# Mutations in a minibinder designed against RNA polymerase subunit Rpo4

The target was the DNA-directed RNA polymerase subunit Rpo4 from Thermococci.

Target sequence: MIGRKKLEEHYITIAEAKELLERRHAEGLAENPEEPMFYEARVSLEHAERFAKLKPEQARELKEKLMGLFDWINERIAAKLVDILPEDYLDIRVIFAKEEYMPTPEEAEEIIKVS

Starting binder sequence: HKKKRRRYILEFEEDGEKIEVEYAKNPELYEKLAKKFFEIIENPDDPYLVDHKYERYEDENGVEISVIKLLAVSKKDPNKIISLSLIIQEEDEN

Every structure and binding outcome described here was predicted by computation, and none was measured.

## E55R

Predicted binding after E55R was far worse than that of the starting design. Glu55, in the binder's third strand, had rested against target Glu9 despite their shared negative charge. Arginine might have been expected to turn this repulsion into attraction, but the mutant could not be placed reliably on the target, leaving no contacts to explain the loss. The starting design remained the current lead.

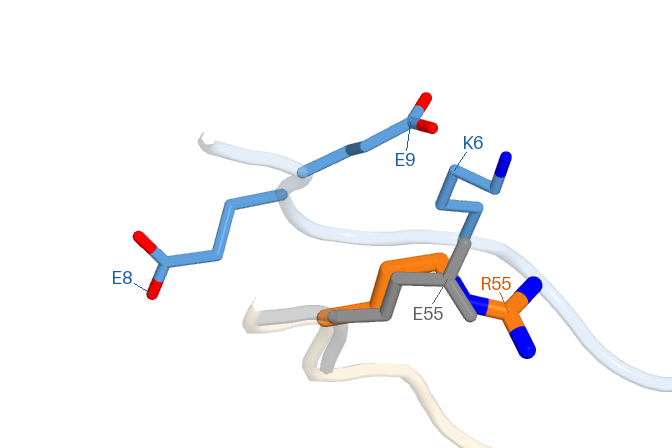
E55R overlaid on the starting pose near target Lys6, Glu8 and Glu9, with the old side chain in gray, the new one in orange and target residues in blue. Dashes in these pictures mark polar contacts in a single prediction; some don't hold up in repeat predictions, and the text doesn't count them.

## V73T

V73T was predicted to be favorable for binding. Val73, in the binder's fourth strand, had made no consistent contact with the target, whereas threonine just reached target Lys98. A hydroxyl group may suit the surroundings of a lysine better than a methyl group does, although so faint a contact explained little. This mutant became the current lead.

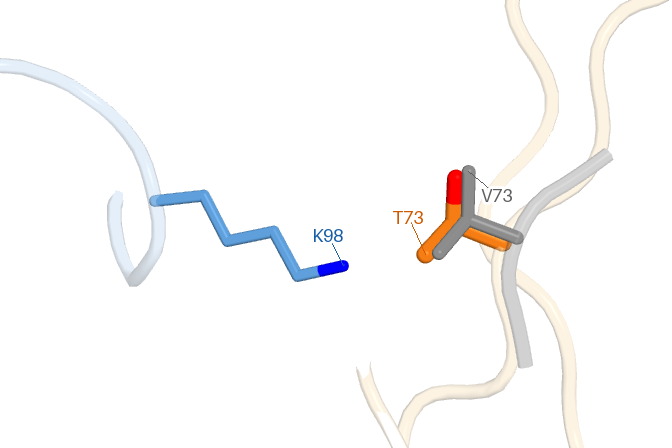
V73T shown with target Lys98.

## Y8I+L86V

The modelled grip of the Y8I+L86V mutant on the target loosened drastically, and no dependable binding arrangement emerged. Tyr8, in the binder's first strand, had hydrogen-bonded to target Glu35, while Leu86, in the fifth, had grazed target Ser44. Isoleucine cannot form that side-chain hydrogen bond, and valine is shorter than leucine. Either mutation could have been responsible, and neither was kept.

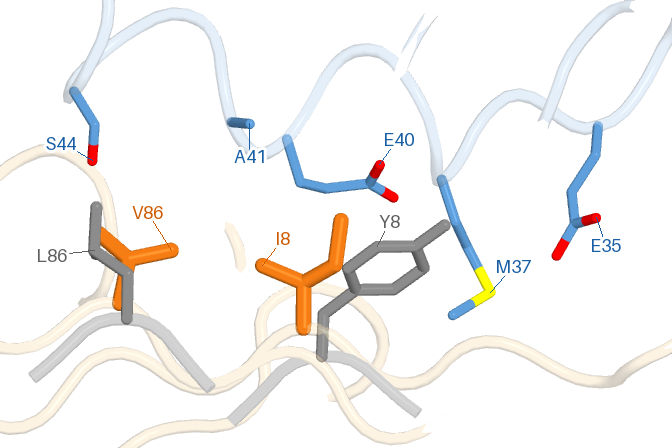
Y8I+L86V shown with target Glu35, Met37, Glu40, Ala41 and Ser44.

## V50D+R56H

Modelled in complex with the target, the V50D+R56H mutant seemed a much weaker binder than the current lead. Both positions lay in the binder's third strand. Val50 had brushed target Lys80, but aspartate found no lasting partner. His56 kept the backbone hydrogen bonds and packing that Arg56 had made with target Leu7 and Glu8, yet lost the salt bridge to Glu8, as might be expected of a shorter, mostly uncharged side chain.

Elsewhere, binder Tyr8 lost its hydrogen bond to target Glu35, and binder Glu42 its hydrogen bond and packing with target His47. New contacts, including a salt bridge from binder Arg6 to target Glu27, evidently did not compensate. The pair was discarded.

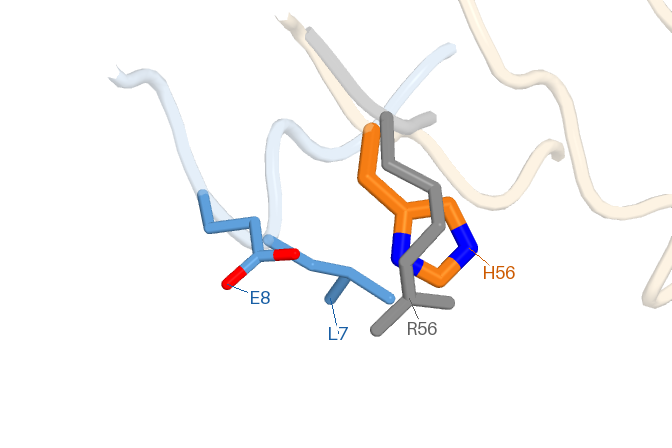
R56H shown with target Leu7 and Glu8.

## Y57D

Binding after Y57D was computed to be worse than that of the current lead. The ring of Tyr57, in the binder's third strand, had lain against target Arg4, Lys5 and Lys6. Aspartate formed a salt bridge with Arg4 but no longer packed against Lys5. This suggested that covering these long side chains was worth more than an exposed ion pair, and tyrosine was retained.

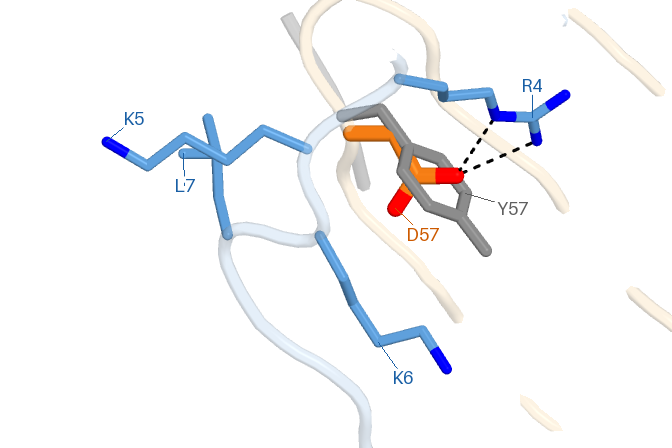
Y57D shown with target Arg4, Lys5, Lys6 and Leu7.

## K3Q+E42Y

K3Q+E42Y was unfavorable for predicted binding. At binder loop position 3, lysine and glutamine alike made only marginal contact with target Glu31. In the binder's helix, Tyr42 preserved the hydrogen bond to target His47 and the packing with His47 and Phe51, but replaced the salt bridge from Glu42 to target Arg50 with packing alone. Binder Phe38 also left target Ser44, while binder His52 gained a hydrogen bond to His47. The lost charge pair was a plausible cause, though it was not tested separately. Neither mutation was carried forward.

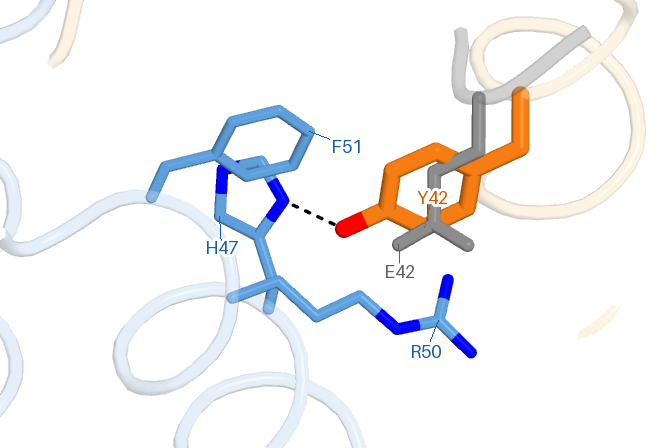
E42Y shown with target His47, Arg50 and Phe51.

## D59N

The predicted grip of the D59N mutant neither tightened nor loosened. Asp59, at the end of the binder's third strand, had only skirted target Gly3 and Arg4, and asparagine kept a light contact with Gly3. The negative charge apparently contributed little at this edge of the interface, and the current lead was unchanged.

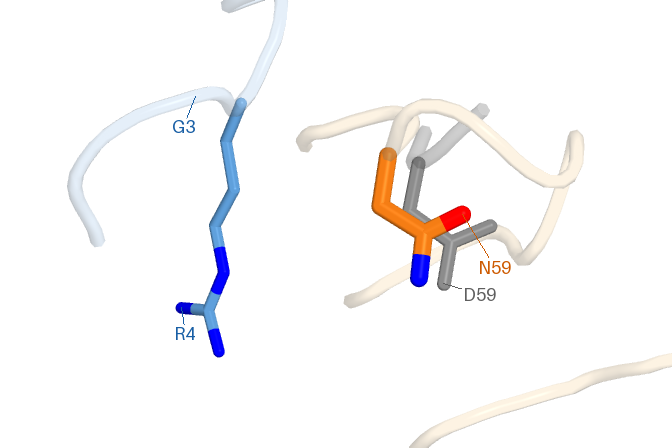
D59N shown with target Gly3 and Arg4.

## H52I+E55I

The H52I+E55I mutant appeared in the model to be a stronger binder than the current lead. Like histidine before it, binder Ile52 formed a backbone hydrogen bond with target Ile12 and packed against Ile12 and Ile14, but it offered these residues a wholly nonpolar side chain. Binder Ile55 made only light contact with target Glu8 and Glu9 and removed the like-charge pairing with Glu9. Nearby, binder Tyr57 gained a hydrogen bond to target Arg4, although some packing around that end of the strand was lost.

A better hydrophobic match, relief of repulsion and the preference of isoleucine for β-strands could all have contributed. The credit could not be divided between the mutations, and both entered the current lead.

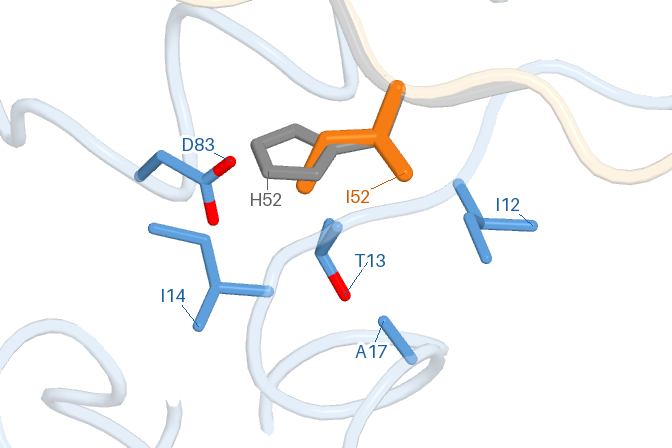
H52I shown with target Ile12, Thr13, Ile14, Ala17 and Asp83.

## D59N revisited

In this new background, predicted binding after D59N was on par with that of the current lead. Binder Asn59 now brushed target Arg4 instead of Gly3, and binder Tyr23 gained packing with target Glu40. The result again suggested that position 59 did not need its charge, and the mutation was not adopted.

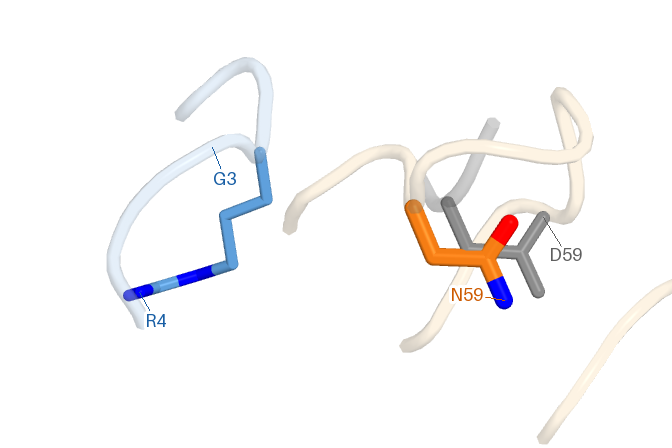
D59N shown with target Gly3 and Arg4.

## A34I

A34I was neutral for computed binding. Ala34, in the binder's helix, had been in slight contact with target Val43, and isoleucine was in similarly slight contact with target Ser44. The added bulk seemed to be tolerated without filling any pocket, so alanine stayed.

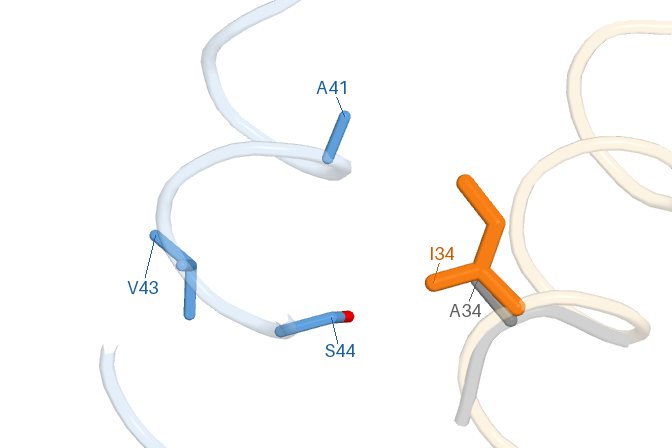
A34I shown with target Ala41, Val43 and Ser44.

## E90D

The modelled hold of the E90D mutant on the target was essentially unchanged. In the binder's fifth strand, aspartate maintained the salt bridge that Glu90 had made with target Arg24, so either acid appeared able to reach it. Binder Arg6 gained a hydrogen bond to the Arg24 backbone and a salt bridge to target Glu27, without evident net benefit. The current lead kept Glu90.

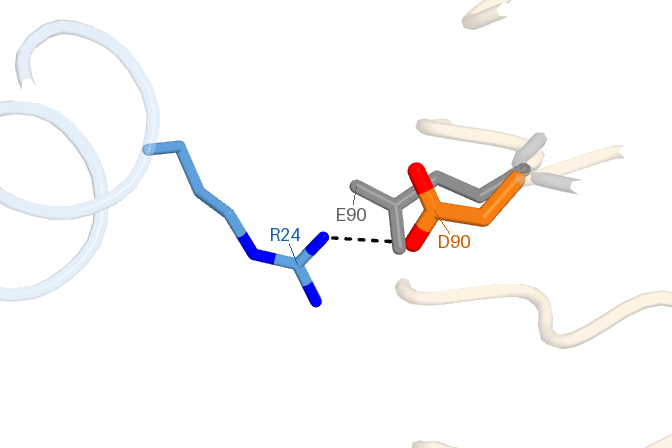
E90D shown with target Arg24.

## E31A+I52V

When modelled with the target, the E31A+I52V mutant looked a weaker binder than the current lead. Position 31, in the binder's helix, was peripheral, grazing target Tyr39 as glutamate and target Glu40 as alanine. Binder Val52 kept the backbone hydrogen bond and packing with target Ile12 but no longer packed against Ile14. Valine may have been too short to span this hydrophobic patch, although a contribution from E31A could not be excluded. Both mutations were dropped.

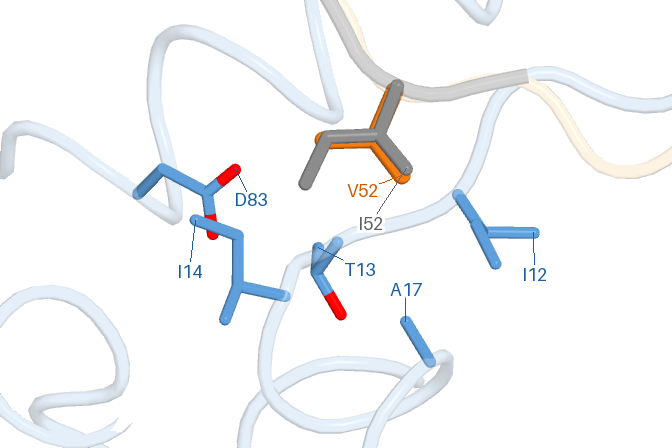
I52V shown with target Ile12, Thr13, Ile14, Ala17 and Asp83.

## I52L+R56P

Binding after I52L+R56P was predicted to be far worse than that of the current lead. Binder Leu52 preserved the contacts of isoleucine and also reached target Ala17. Binder Pro56, however, lost both the salt bridge and the backbone hydrogen bond to target Glu8, while keeping the backbone bond to Leu7. Binder Tyr54 also stopped packing against Glu8, and binder Tyr57 lost its hydrogen bond to target Arg4.

Proline has no amide hydrogen to donate and fits poorly within a strand, making it the likelier cause, although I52L was never assessed alone. The current lead stood.

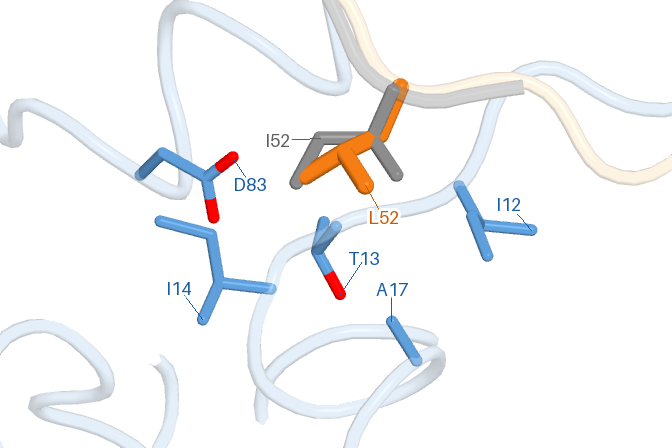
I52L shown with target Ile12, Thr13, Ile14, Ala17 and Asp83.

## L49I

L49I was computed to be unfavorable for binding. Leucine and isoleucine, near the start of the binder's third strand, both packed against target Lys80 and Val94, so the contacts did not account for the difference. Branching closer to the backbone may have fitted this surface less well. Leucine was retained.

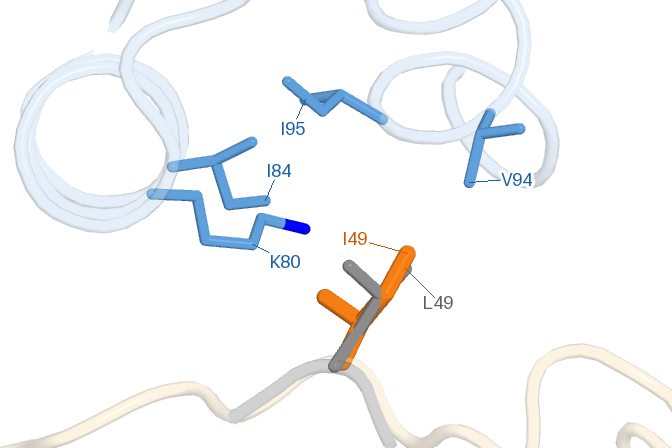
L49I shown with target Lys80, Ile84, Val94 and Ile95.

## L49N

The predicted grip of the L49N mutant loosened sharply. Binder Asn49 hydrogen-bonded to target Lys80 but gave up the packing of leucine against Lys80 and Val94. Binder Lys75 also lost contact with Val94, and binder Tyr57 its hydrogen bond to target Arg4, while the backbone of binder Val50 gained a bond to Lys80. Taken with L49I, this implied that the site needed nonpolar bulk and was also sensitive to its shape. The mutation was discarded.

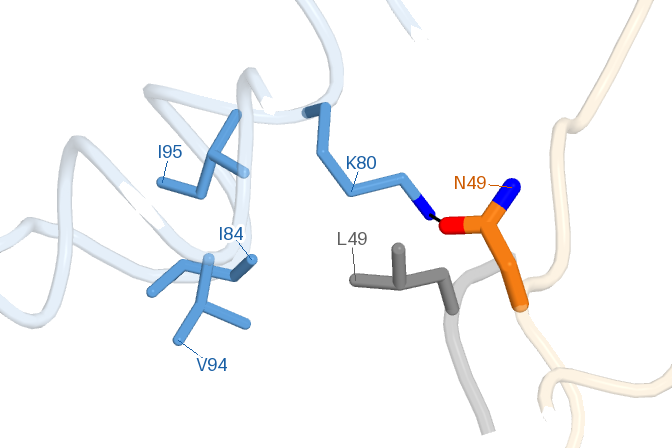
L49N shown with target Lys80, Ile84, Val94 and Ile95.

## L70F

In the modelled complex, the L70F mutant seemed a stronger binder than the current lead. Leu70, in the binder's fourth strand, had made no persistent contact with the target, whereas phenylalanine just reached target Ile14. The larger ring may have extended the hydrophobic surface around binder Ile52, though the contact was slight. A salt bridge from binder Arg6 to target Glu27 also appeared, but it had occurred in neutral and much weaker mutants too, and so was an unconvincing explanation. L70F was kept.

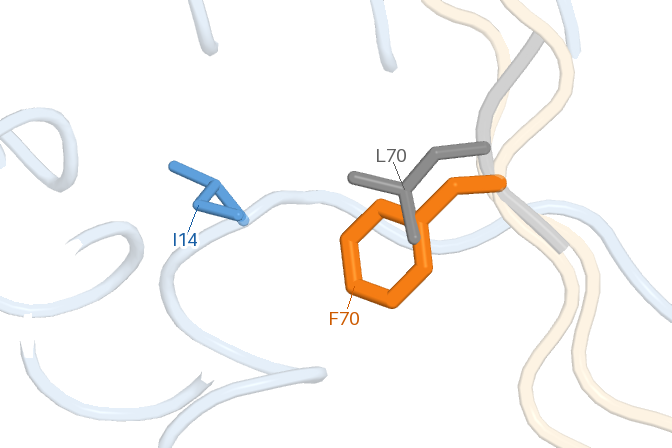
L70F shown with target Ile14.

## The final design and the preferences of Rpo4

The best design carried H52I+E55I+L70F+V73T. It had a confidently modelled interface and was predicted to bind far better than the starting design.

Final binder sequence: HKKKRRRYILEFEEDGEKIEVEYAKNPELYEKLAKKFFEIIENPDDPYLVDIKYIRYEDENGVEISVIKFLATSKKDPNKIISLSLIIQEEDEN

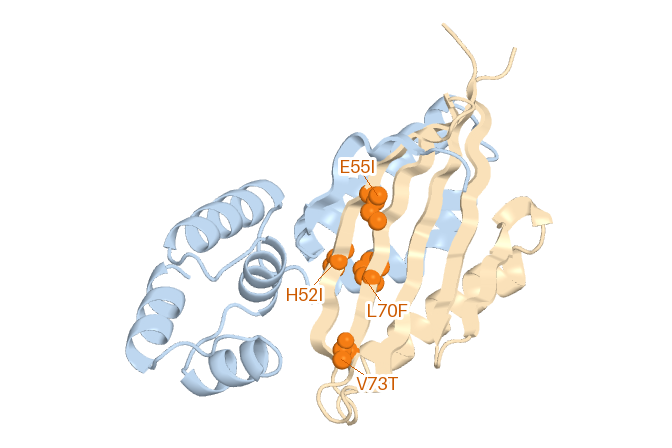
The final complex, with the target in pale blue, the binder in pale orange and the side chains that differ from the starting design as orange spheres.

The predictions favored a binder whose third strand paired along the target's N-terminal segment, with backbone hydrogen bonds from binder positions 52, 54, 56, 58 and 60 to the stretch from target Gly3 to Ile12. Along this strand, they favored leucine at 49 against target Lys80, tyrosine at 57 against target Arg4, and isoleucine at 52 and 55, the latter two supported as a pair. Phenylalanine at 70 and threonine at 73 helped despite only faint contacts. Binder Phe38, Tyr54 and Ile68 supplied further packing against the target's helices, but were never varied.

Salt bridges joined binder Glu42, Asp51, Lys53 and Arg56 to target Arg50, Lys80, Glu9 and Glu8, respectively. Mutants lacking Glu42 or Arg56 were predicted to bind less well, though each carried a second mutation. The substitutions tried at binder positions 34, 59 and 90 made little difference.

The predictions argued against trading packing for a polar contact at binder position 49 or 57, and against isoleucine at 49 or arginine at 55. With less certainty, they also disfavored a shorter side chain at 52, proline within the pairing strand, and smaller residues at 8 and 86 together.